# Reading an antibody interface on a CopG-type target, one change at a time

Our target was the bacterial ribbon-helix-helix protein CopG domain-containing protein.

Target sequence: MIFLNKESDKKVRIKVRLYEEESEKLKRCASACGLSQSALIRQLCKGKAPKPQPQKEFWELLNALYDVHNSFQKCSKYEPSALEICKEIECLILDLQEAG

The starting binder was an antibody Fv, numbered sequentially along each chain: VH: EVQLQESGPSLVKPSQTLSLTCSVTGDSVENHIWSWIRKFPGNKLEYMGYIRPSGSTYYHPSLKSRISITRDTSKNQHYLQLSSVTTEDTATYYCANVLGIYWGEGTLVTVSA VL: DIVLTQSPATLSVTPGDSVSLSCRASQSIEEGLHWYQQKSHESPRLLIKYASSLLSGIPSRFSGSGSGTDFTLSINSVETEDFGMYFCQQGAQTPRTFGGGTKLEIK

Predicted structure:
Amino acid sequence: MIFLNKESDKKVRIKVRLYEEESEKLKRCASACGLSQSALIRQLCKGKAPKPQPQKEFWELLNALYDVHNSFQKCSKYEPSALEICKEIECLILDLQEAG
Amino acid sequence: EVQLQESGPSLVKPSQTLSLTCSVTGDSVENHIWSWIRKFPGNKLEYMGYIRPSGSTYYHPSLKSRISITRDTSKNQHYLQLSSVTTEDTATYYCANVLGIYWGEGTLVTVSA
Amino acid sequence: DIVLTQSPATLSVTPGDSVSLSCRASQSIEEGLHWYQQKSHESPRLLIKYASSLLSGIPSRFSGSGSGTDFTLSINSVETEDFGMYFCQQGAQTPRTFGGGTKLEIK
């Protein structure tokens, strides 16, 4: 799930729990970007800002990123590495909003 | 749970520098984009600026010549400095993360001779 | 700068009433509008993100609608704990700006 090195085949699995509403938003967001959920998360970990299709999907992406951020923040008491993901999500939200 | 607390002097004289500290608990200061917001008498809110984990800052254009936002990772704090204050800088100052999820309790700063 | 104009400035109601608070942007911000509540002696509390999405833990009597320039915060059956200030805020363009607020008070 997380890219450790550019072009590396070594992937590490991470498991998070999401409420149904959050999971549905993540699915829609990944679909709007033409990505799998894993691919979207990996791009976020690399600091990449995936571009959604039309304007409606853009706001859905931002909304979903807020919810994913909160989920990773809650996970951080069990998995401290989730805090790095929260940091990248905050930066991504800000980059996407201010690039427009 | 992330918690924020503002601290600093409640009274500052005109022309001095207003200096405030935001202490962060429950998370590292490196893991968020930190904002400063102030509320003037009369309930007007102004978004003053923010600092990214990289150290890059954004400042409101009207404040750019007198504002500085910094952080100290070893103390887990971030800071606001506003130079050359006037009575018009009297406000309640809040720190918050950029997403608006975590807010400090706010601290009233009065600028008066 | 994007100016957010909130109306009315004060809204006096009886608990149980349903109300709508308006926020109008000086130019389109699409869905990039957020709503905050601030009660006396408290910090702002994010209620609604991106025009219509309710934050976790916010009562379902709150809802938001609108896009572009016209936005509405609605409270269905106001409760006594809802009295206070309501602010809209945009982050779609820098500088980030707030509306002037609507005071929701008991009639």
């Amino acid at each position: 799930m997380i890219f450790l090195n550019k072009e590396s085949d070594k992937k590490v699995r991470i498991k998070v729990r999401l409420y149904e509403e959050e999971s549905e938003k993540l699915k829609r967001c990944a679909s709007a970007c033409g990505l799998s959920q894993s691919a979207l998360i990996r791009q976020l970990c690399k600091g990449k800002a995936p571009k959604p299709q039309p304007q409606k999907e853009f706001w859905e992406l931002l909304n979903a990123l807020y919810d994913v951020h909160n989920s990773f923040q809650k996970c951080s008491k069990y998995e401290p590495s989730a805090l790095e993901i929260c940091k990248e999500i905050e930066c991504l939200i800000l980059d996407l909003q201010e690039a427009g | 749970e992330v918690q924020l607390q503002e601290s600093g002097p409640s009274l500052v004289k005109p022309s001095q520098t207003l200096s405030l500290t935001c202490s962060v608990t429950g998370d590292s200061v490196e893991n968020h984009i930190w904002s400063w917001i102030r509320k003037f008498p009369g309930n007007k809110l102004e978004y003053m600026g923010y600092i990214r984990p990289s150290g890059s800052t954004y400042y409101h254009p009207s404040l750019k010549s007198r504002i500085s936002i910094t952080r100290d990772t070893s103390k887990n704090q971030h800071y606001l400095q506003l130079s050359s204050v006037t009575t018009e800088d009297t406000a309640t100052y809040y720190c918050a993360n950029v997403l608006g999820i975590y807010w400090g309790e706010g601290t009233l700063v009065t600028v008066s001779a | 700068d994007i100016v957010l104009t909130q109306s009315p400035a004060t809204l006096s109601v009886t608990p149980g009433d349903s109300v709508s608070l308006s926020c109008r942007a000086s130019q389109s911000i699409e869905e990039g509008l957020h709503w905050y509540q601030q009660k006396s002696h408290e910090s702002p509390r994010l209620l609604i993100k991106y025009a219509s999405s309710l934050l976790s833990g916010i009562p379902s009597r709150f809802s938001g609608s609108g896009s572009g320039t016209d936005f509405t915060l609605s409270i269905n059956s106001v409760e006594t704990e809802d009295f206070g200030m309501y602010f809209c805020q945009q982050g779609a363009q820098t500088p980030r700006t707030f509306g002037g607020g609507t005071k929701l008070e008991i009639k």

Everything that follows, structures and binding outcomes alike, came from a computational model judging predicted interfaces, and nothing was measured at the bench.

## CDR-L1, CDR-L2 and the edge of CDR-H1

The first mutant was E31Y + S53L, both in VL. Predicted affinity fell. In the parent sequence, VL Glu31 lay against the target's Trp59, and Tyr31 did the same. VL Ser53 had hydrogen-bonded to the target's Lys25 and Asn63, whereas Leu53 only touched Asn63. Two contacts elsewhere also vanished: a hydrogen bond from VH His32 to the target's Gln73, and a salt bridge from VL Lys49 to its Asp67. A likely reason is that leucine cannot replace serine's hydrogen bonds, though the two changes were not separated. The parent stayed.

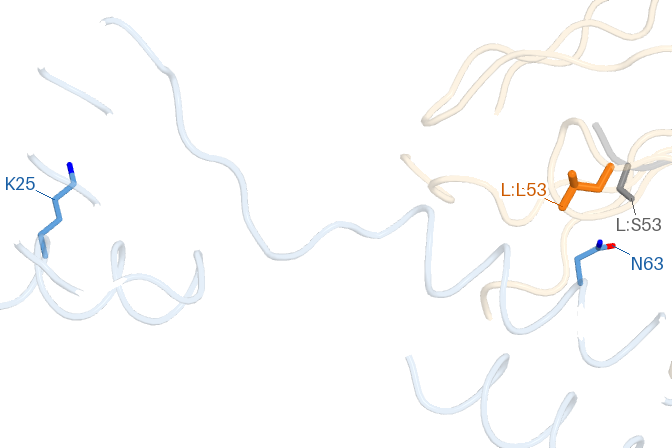
VL S53L, with the old side chain in gray, the new one in orange and the target's Lys25 and Asn63 in blue. Here and below, any dashes link polar atoms that lie close in one sampled model; the description keeps to bonds found in a majority of the models.

Next came a single change in CDR-H1, E30S in VH. It was predicted to be neutral. Glu30 sat at the rim, with only a glancing approach to the target's Lys87, and Ser30 was placed much the same way. Glutamate and lysine carry opposite charges, but no salt bridge had formed, so there was probably little to lose. The parent was kept.

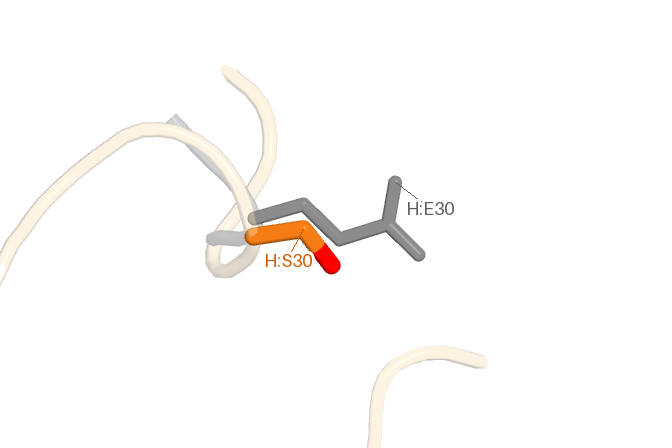
VH E30S, with no target residue close enough to be drawn.

Back in CDR-L1, the mutant I29Y + G32F placed two aromatic residues in VL. It was predicted to be strongly deleterious. VL Ile29 and Gly32 had each made only slight contact with the target's Trp59. For the mutant, the model gave no pose reliable enough to read contacts from. One plausible reason is crowding, since glycine has no side chain and phenylalanine has a large one. The pair cannot be split, and neither change went forward.

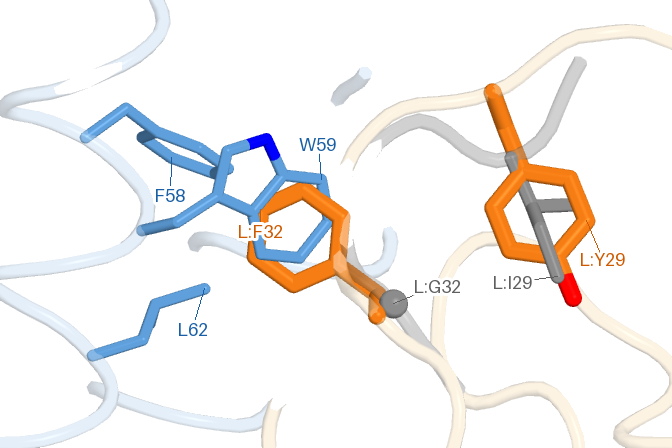
VL G32F and I29Y, laid onto the earlier design's pose, with the target's Phe58, Trp59 and Leu62.

## CDR-L3

The mutant A92K + T94K added two lysines to VL. It was a better predicted binder, and both changes were carried forward. Ala92 had only brushed the target's Trp59 and Gln97. Lys92 lay against Trp59 and hydrogen-bonded to the backbone of the target's Gly100. Thr94 had touched the target's Glu98, and Lys94 kept that contact while adding a salt bridge. Positive charge beside an acidic residue is a sensible explanation, but the two lysines arrived together and share the result.

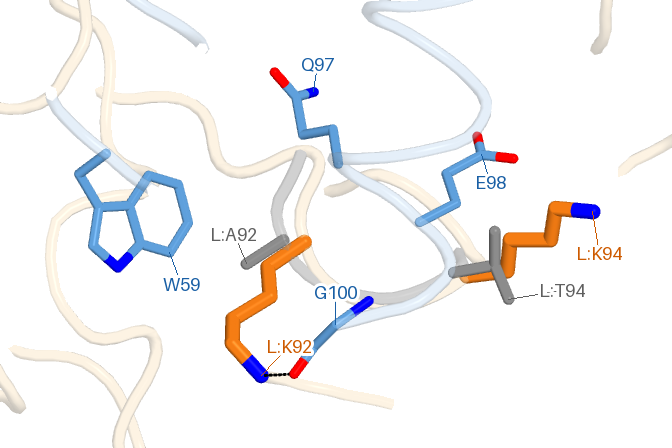
VL A92K and T94K, with the target's Trp59, Gln97, Glu98 and Gly100.

One position earlier in the same loop, G91V in VL was tested alone on that new parent. It was predicted to boost binding, and it too was kept. Gly91 had offered a backbone hydrogen bond to the target's Gln97; Val91 instead rested its side chain on that residue. Elsewhere, VH Arg52 gained a salt bridge to the target's Glu98, and VL His34 a hydrogen bond to its Tyr66. The gain probably reflects the extra surface valine offers where glycine had none.

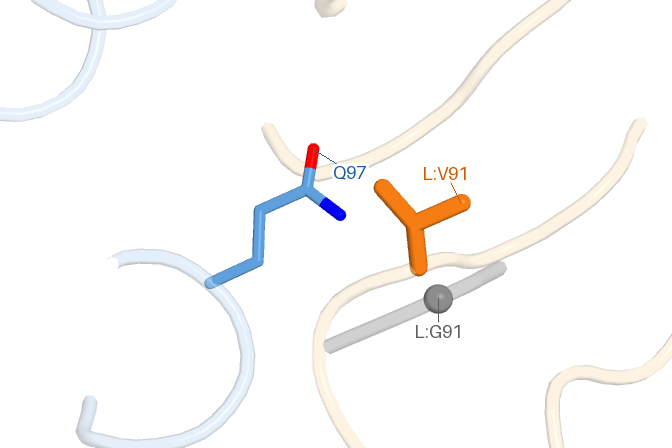
VL G91V, with the target's Gln97.

## CDR-H3 and CDR-H2

The next mutant spanned both chains: E30A + V98Y in VH with E31M + K92H in VL. Predicted affinity was essentially unchanged. VH Val98 had lain against the target's Glu90 and Leu94. Tyr98 kept those contacts, reached Glu98, and hydrogen-bonded to Gln97 and Glu98, with a backbone hydrogen bond to Glu90 as well. VH Ala30 stayed marginal near Lys87, and VL Met31 still touched Trp59. Against that, VL His92 held Trp59 but lost the hydrogen bond to Gly100, VH His32 lost its contacts with Glu90, and VH Arg52 lost its salt bridge to Glu98. Gains and losses may have offset each other. The parent remained.

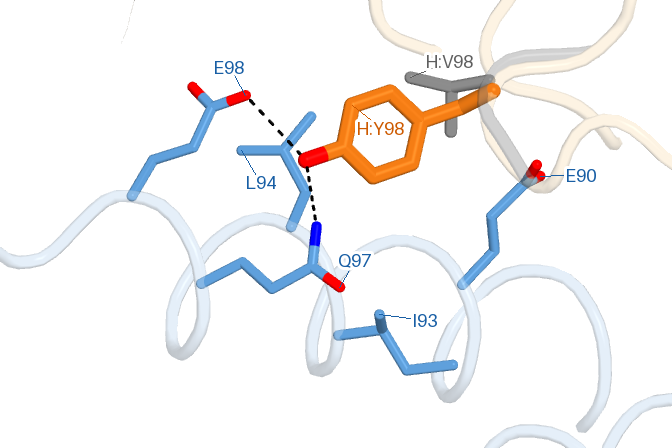
VH V98Y, with the target's Glu90, Ile93, Leu94, Gln97 and Glu98.

In CDR-H2, R52Y in VH was a lone change. It was predicted to be neutral as well. Arg52 had touched the target's Leu94 and formed salt bridges with its Asp95 and Glu98. Tyr52 kept Leu94, added Cys91, and hydrogen-bonded to Asp95. Around it, VL Arg96 picked up a salt bridge to Glu98, while VL Lys94 lost its own and VL Lys92 lost its hydrogen bond to Gly100. Tyrosine is uncharged but still polar, which may be why it was tolerated beside these acids. Arg52 was retained.

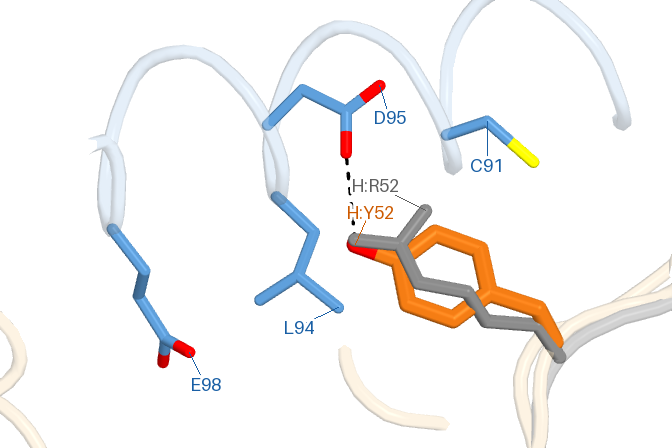
VH R52Y, with the target's Cys91, Leu94, Asp95 and Glu98.

Then came Y50I + Y102L in VH with E31Y + S53L in VL. This mutant was a far poorer predicted binder. VH Tyr50 had rested on the target's Leu94 and Glu98 and hydrogen-bonded to Glu98; Ile50 only grazed Leu94. VH Tyr102 had touched Gln73, and Leu102 made no lasting contact. In VL, Tyr31 lay against Lys56 and Trp59, while Leu53 again exchanged a hydrogen bond to Asn63 for simple contact. Salt bridges from VH Arg52 to Glu98 and VL Lys49 to Asp67 also disappeared. The loss of polar groups across the mutant probably hurt, but no single change can be blamed. The parent stood.

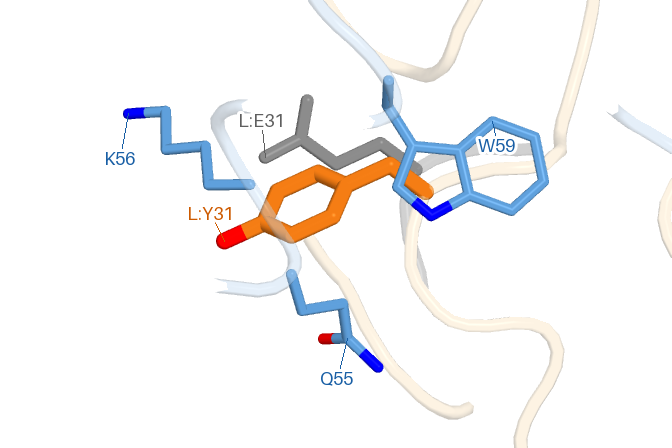
VL E31Y, with the target's Gln55, Lys56 and Trp59.

## CDR-L1, CDR-H3 and CDR-H1

E31Y returned in the VL mutant E31Y + L55F. Predicted affinity barely moved. Tyr31 touched the target's Lys56 as well as Trp59, where Glu31 had touched only Trp59. Leu55 had made no lasting contact, while Phe55 reached Asn70, and VL Ser56 gained a hydrogen bond to Lys74. Why these additions brought no predicted benefit is not clear from the contacts. Neither change was kept.

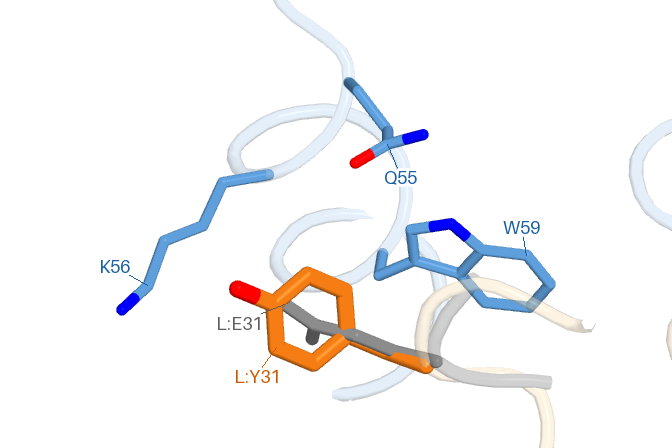
VL E31Y in the mutant that also carried L55F, with the target's Gln55, Lys56 and Trp59.

In the middle of CDR-H3, L99Y in VH was tested alone. Predicted affinity dropped sharply. Leu99 had lain among the target's Tyr66, His69, Glu90 and Ile93, with its backbone hydrogen-bonded to Tyr66. Tyr99 lost that hydrogen bond and the His69 contact, though its side chain gained a hydrogen bond to the backbone of Glu90. Neighbors suffered too: VH Asn97 lost its hydrogen bond to Glu90, VH Val98 its contact with Leu94, and VH Tyr102 its contact with Gln73. The larger, more polar tyrosine probably suited this spot less well than leucine. Leu99 stayed.

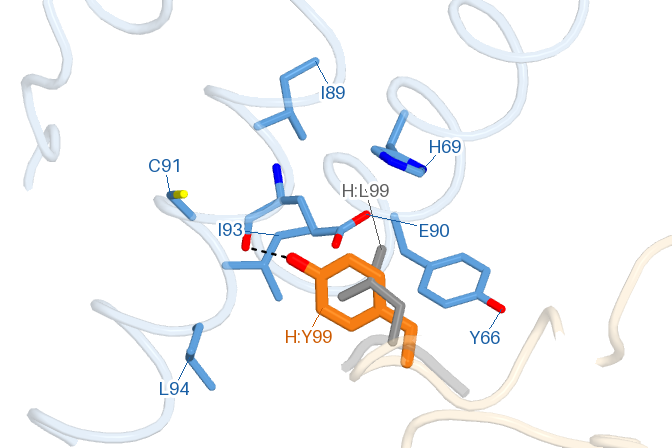
VH L99Y, with the target's Tyr66, His69, Ile89, Glu90, Cys91, Ile93 and Leu94.

In CDR-H1, H32R was another single VH change. It was predicted to make no real difference. His32 had touched and hydrogen-bonded to the target's Glu90. Arg32 held that contact, formed a salt bridge with Glu90, and hydrogen-bonded to His69 and Gln73. VH Asn31 also came to rest on Lys87. On paper that looks richer, and the contacts do not explain why binding was not predicted to improve. The parent kept its histidine.

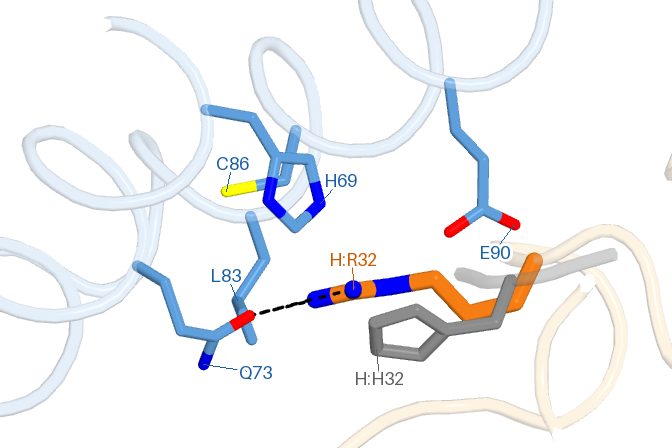
VH H32R, with the target's His69, Gln73, Leu83, Cys86 and Glu90.

## CDR-H2, the VL framework and the VL loops

The mutant R52F + I101S changed two VH positions. It was predicted to diminish binding severely. Arg52 had bridged the target's Asp95 and Glu98, and Ile101 had rested on its Tyr66. The mutant's pose was too uncertain for its contacts to be trusted. Phenylalanine has neither arginine's charge nor tyrosine's hydroxyl, a plausible handicap beside two acids. Serine is also less hydrophobic than isoleucine, so either change could have contributed. Both were dropped.

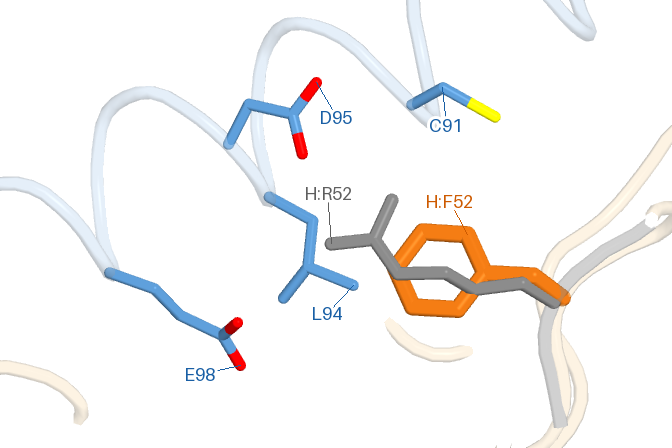
VH R52F, laid onto the earlier design's pose, with the target's Cys91, Leu94, Asp95 and Glu98.

E30L in VH was then paired with K49Y in VL. The mutant was a poorer predicted binder. VH Leu30 remained marginal near Lys87, as Glu30 had been. VL Lys49 had hydrogen-bonded to the target's Asn63, lain against Tyr66 and formed a salt bridge with Asp67. Tyr49 touched Asn63 and Tyr66 and kept only a hydrogen bond to Asp67. Losing the charge pairing is the likelier cause, although K49Y was not tested alone. The parent was unchanged.

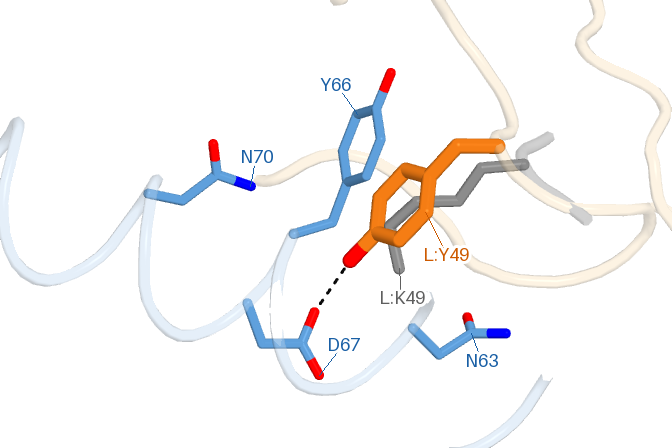
VL K49Y, with the target's Asn63, Tyr66, Asp67 and Asn70.

Four VL changes came next: E31Y + S53G + K92A + K94S. The mutant was predicted to be about neutral. Tyr31 rested on the target's Gln55 and Trp59. Gly53 lost the hydrogen bond to Asn63, Ala92 kept Trp59 but not the bond to Gly100, and Ser94 lost all lasting contact, including the salt bridge to Glu98. VH Tyr50 also lost its packing against Glu98. So many losses with so little predicted cost is something the contacts do not explain. The lysines stayed in the parent.

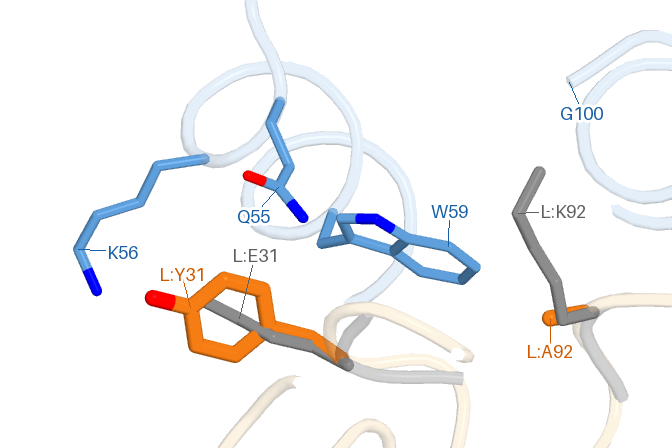
VL K92A and E31Y, with the target's Gln55, Lys56, Trp59 and Gly100.

## Around VH position 33

The next mutant was I33W + P53Q + I101V in VH with E31Y in VL. It was a better predicted binder, and all four changes were carried forward. VH Trp33 kept the backbone hydrogen bond to the target's Glu90 and the contacts with Cys91 and Leu94, and extended to Asp95 and Glu98. VH Gln53 still touched Lys87 and Cys91, and its side chain hydrogen-bonded to the backbone of Lys87. VL Tyr31 again covered Lys56 and Trp59, while VH Val101 made less of Tyr66 than Ile101 had. VH Leu99 gained Leu94, and VL Ser56 a hydrogen bond to Lys74. There was a price: VH Arg52 lost its salt bridge to Asp95, and both it and VH Tyr50 lost contact with Leu94. Tryptophan's larger surface may have helped, but the credit belongs to the group.

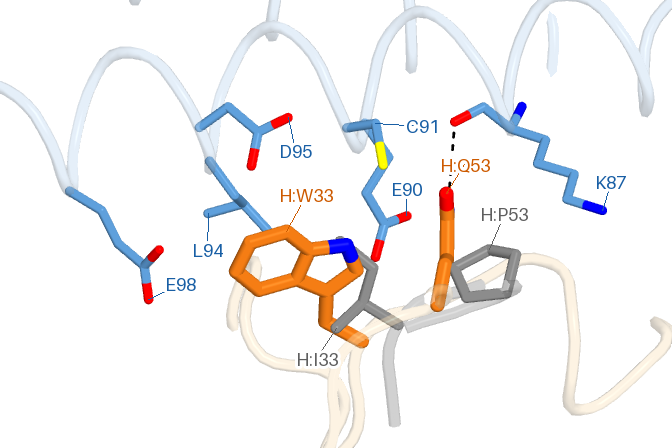
VH I33W and P53Q, with the target's Lys87, Glu90, Cys91, Leu94, Asp95 and Glu98.

On that new parent, W33Y in VH was a single change. Predicted affinity decreased markedly. Tyr33 preserved the backbone hydrogen bond to Glu90 and the contacts with Cys91 and Leu94, but lost Asp95 and Glu98. VH Gln53 lost its hydrogen bond to Lys87 and its contact with Cys91, and VH Leu99 let go of Leu94. A few contacts appeared, including VH Tyr50 on Leu94. Tyrosine's smaller ring system probably covered too little here. Trp33 stayed.

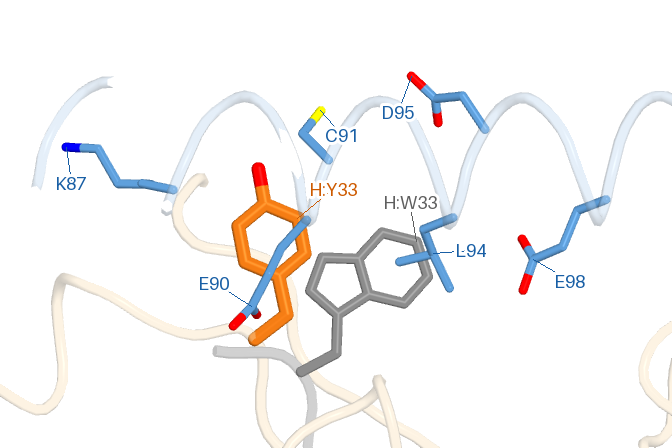
VH W33Y, with the target's Lys87, Glu90, Cys91, Leu94, Asp95 and Glu98.

## CDR-L2, CDR-H3 and the VL framework

In CDR-L2, Y50R in VL was tested alone. It was predicted to be strongly deleterious. Tyr50 had nestled against the target's Trp59, Leu62, Asn63 and Tyr66 and hydrogen-bonded to Gln97. With Arg50, the model did not settle on a trustworthy pose. Swapping an aromatic ring for a charged, flexible chain beside Trp59, Leu62 and Tyr66 is a reasonable explanation. The parent kept Tyr50.

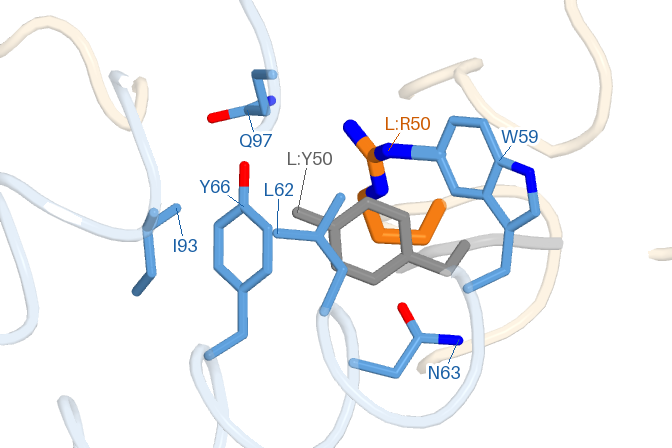
VL Y50R, with the target's Trp59, Leu62, Asn63, Tyr66, Ile93 and Gln97.

V98T in VH was then combined with Y31F + K49M + R96K in VL. The mutant was a much poorer predicted binder. VH Thr98 still touched Leu94, VL Phe31 still covered Lys56 and Trp59, and VL Lys96 was as peripheral as Arg96. The clearest local loss was at VL position 49, where Met49 kept Tyr66 but gave up the hydrogen bond to Asn63 and the salt bridge to Asp67. VH Trp33 also lost its backbone hydrogen bond to Glu90 and its contact with Cys91. Removing the lysine's charge is a likely contributor, not an isolated cause. None of the four was kept.

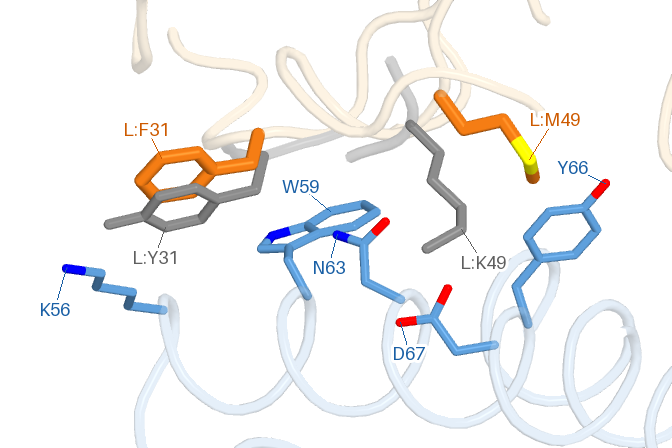
VL K49M and Y31F, with the target's Lys56, Trp59, Asn63, Tyr66 and Asp67.

## The final design

The best design overall was therefore the parent carrying I33W + P53Q + I101V in VH and E31Y + G91V + A92K + T94K in VL, a far better predicted binder than the starting sequence.

Final design: VH: EVQLQESGPSLVKPSQTLSLTCSVTGDSVENHWWSWIRKFPGNKLEYMGYIRQSGSTYYHPSLKSRISITRDTSKNQHYLQLSSVTTEDTATYYCANVLGVYWGEGTLVTVSA VL: DIVLTQSPATLSVTPGDSVSLSCRASQSIEYGLHWYQQKSHESPRLLIKYASSLLSGIPSRFSGSGSGTDFTLSINSVETEDFGMYFCQQVKQKPRTFGGGTKLEIK

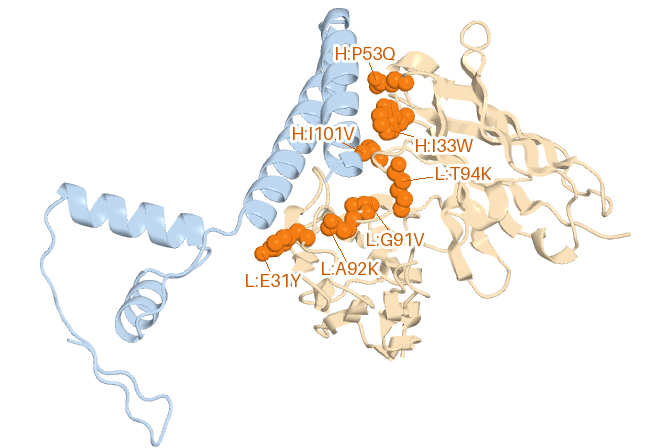
The whole final complex, with the target in pale blue, the binder in pale orange and the side chains that differ from the start as orange spheres.

## What this target wants from a binder

The predictions favored a broad aromatic residue at VH position 33, over the target's Cys91, Leu94, Asp95 and Glu98. Tryptophan clearly outdid tyrosine there. They also favored leucine at VH 99, among Tyr66, His69, Glu90 and Ile93, and tyrosine at VL 50, against Trp59, Leu62 and Tyr66. Single changes at these three positions were each predicted to cost a great deal, so they appear to carry much of the interface.

Charge mattered around them. Lysine at VL 49 faced Asp67, and both mutants that removed it fared worse, though always with other changes present. At VH 52, near Asp95 and Glu98, arginine served well and tyrosine was tolerated; phenylalanine appeared only in a failing pair. Lysines at VL 92 and 94 helped as a pair, yet a four-change mutant without them came out neutral, so they look useful rather than essential. Valine at VL 91 was favored over glycine on its own evidence.

Other positions were more forgiving. VH 30 tolerated serine, and VH 32 accepted histidine or arginine. Tyrosine at VL 31 belonged to the winning group but was never tested alone.

What to avoid, on these predictions, is a polar ring at VH 99, a charged chain at VL 50, and added aromatic bulk at VL 29 and 32 together. Leucine at VL 53 also deserves caution, since both mutants carrying it were poorer predicted binders, though neither isolated it.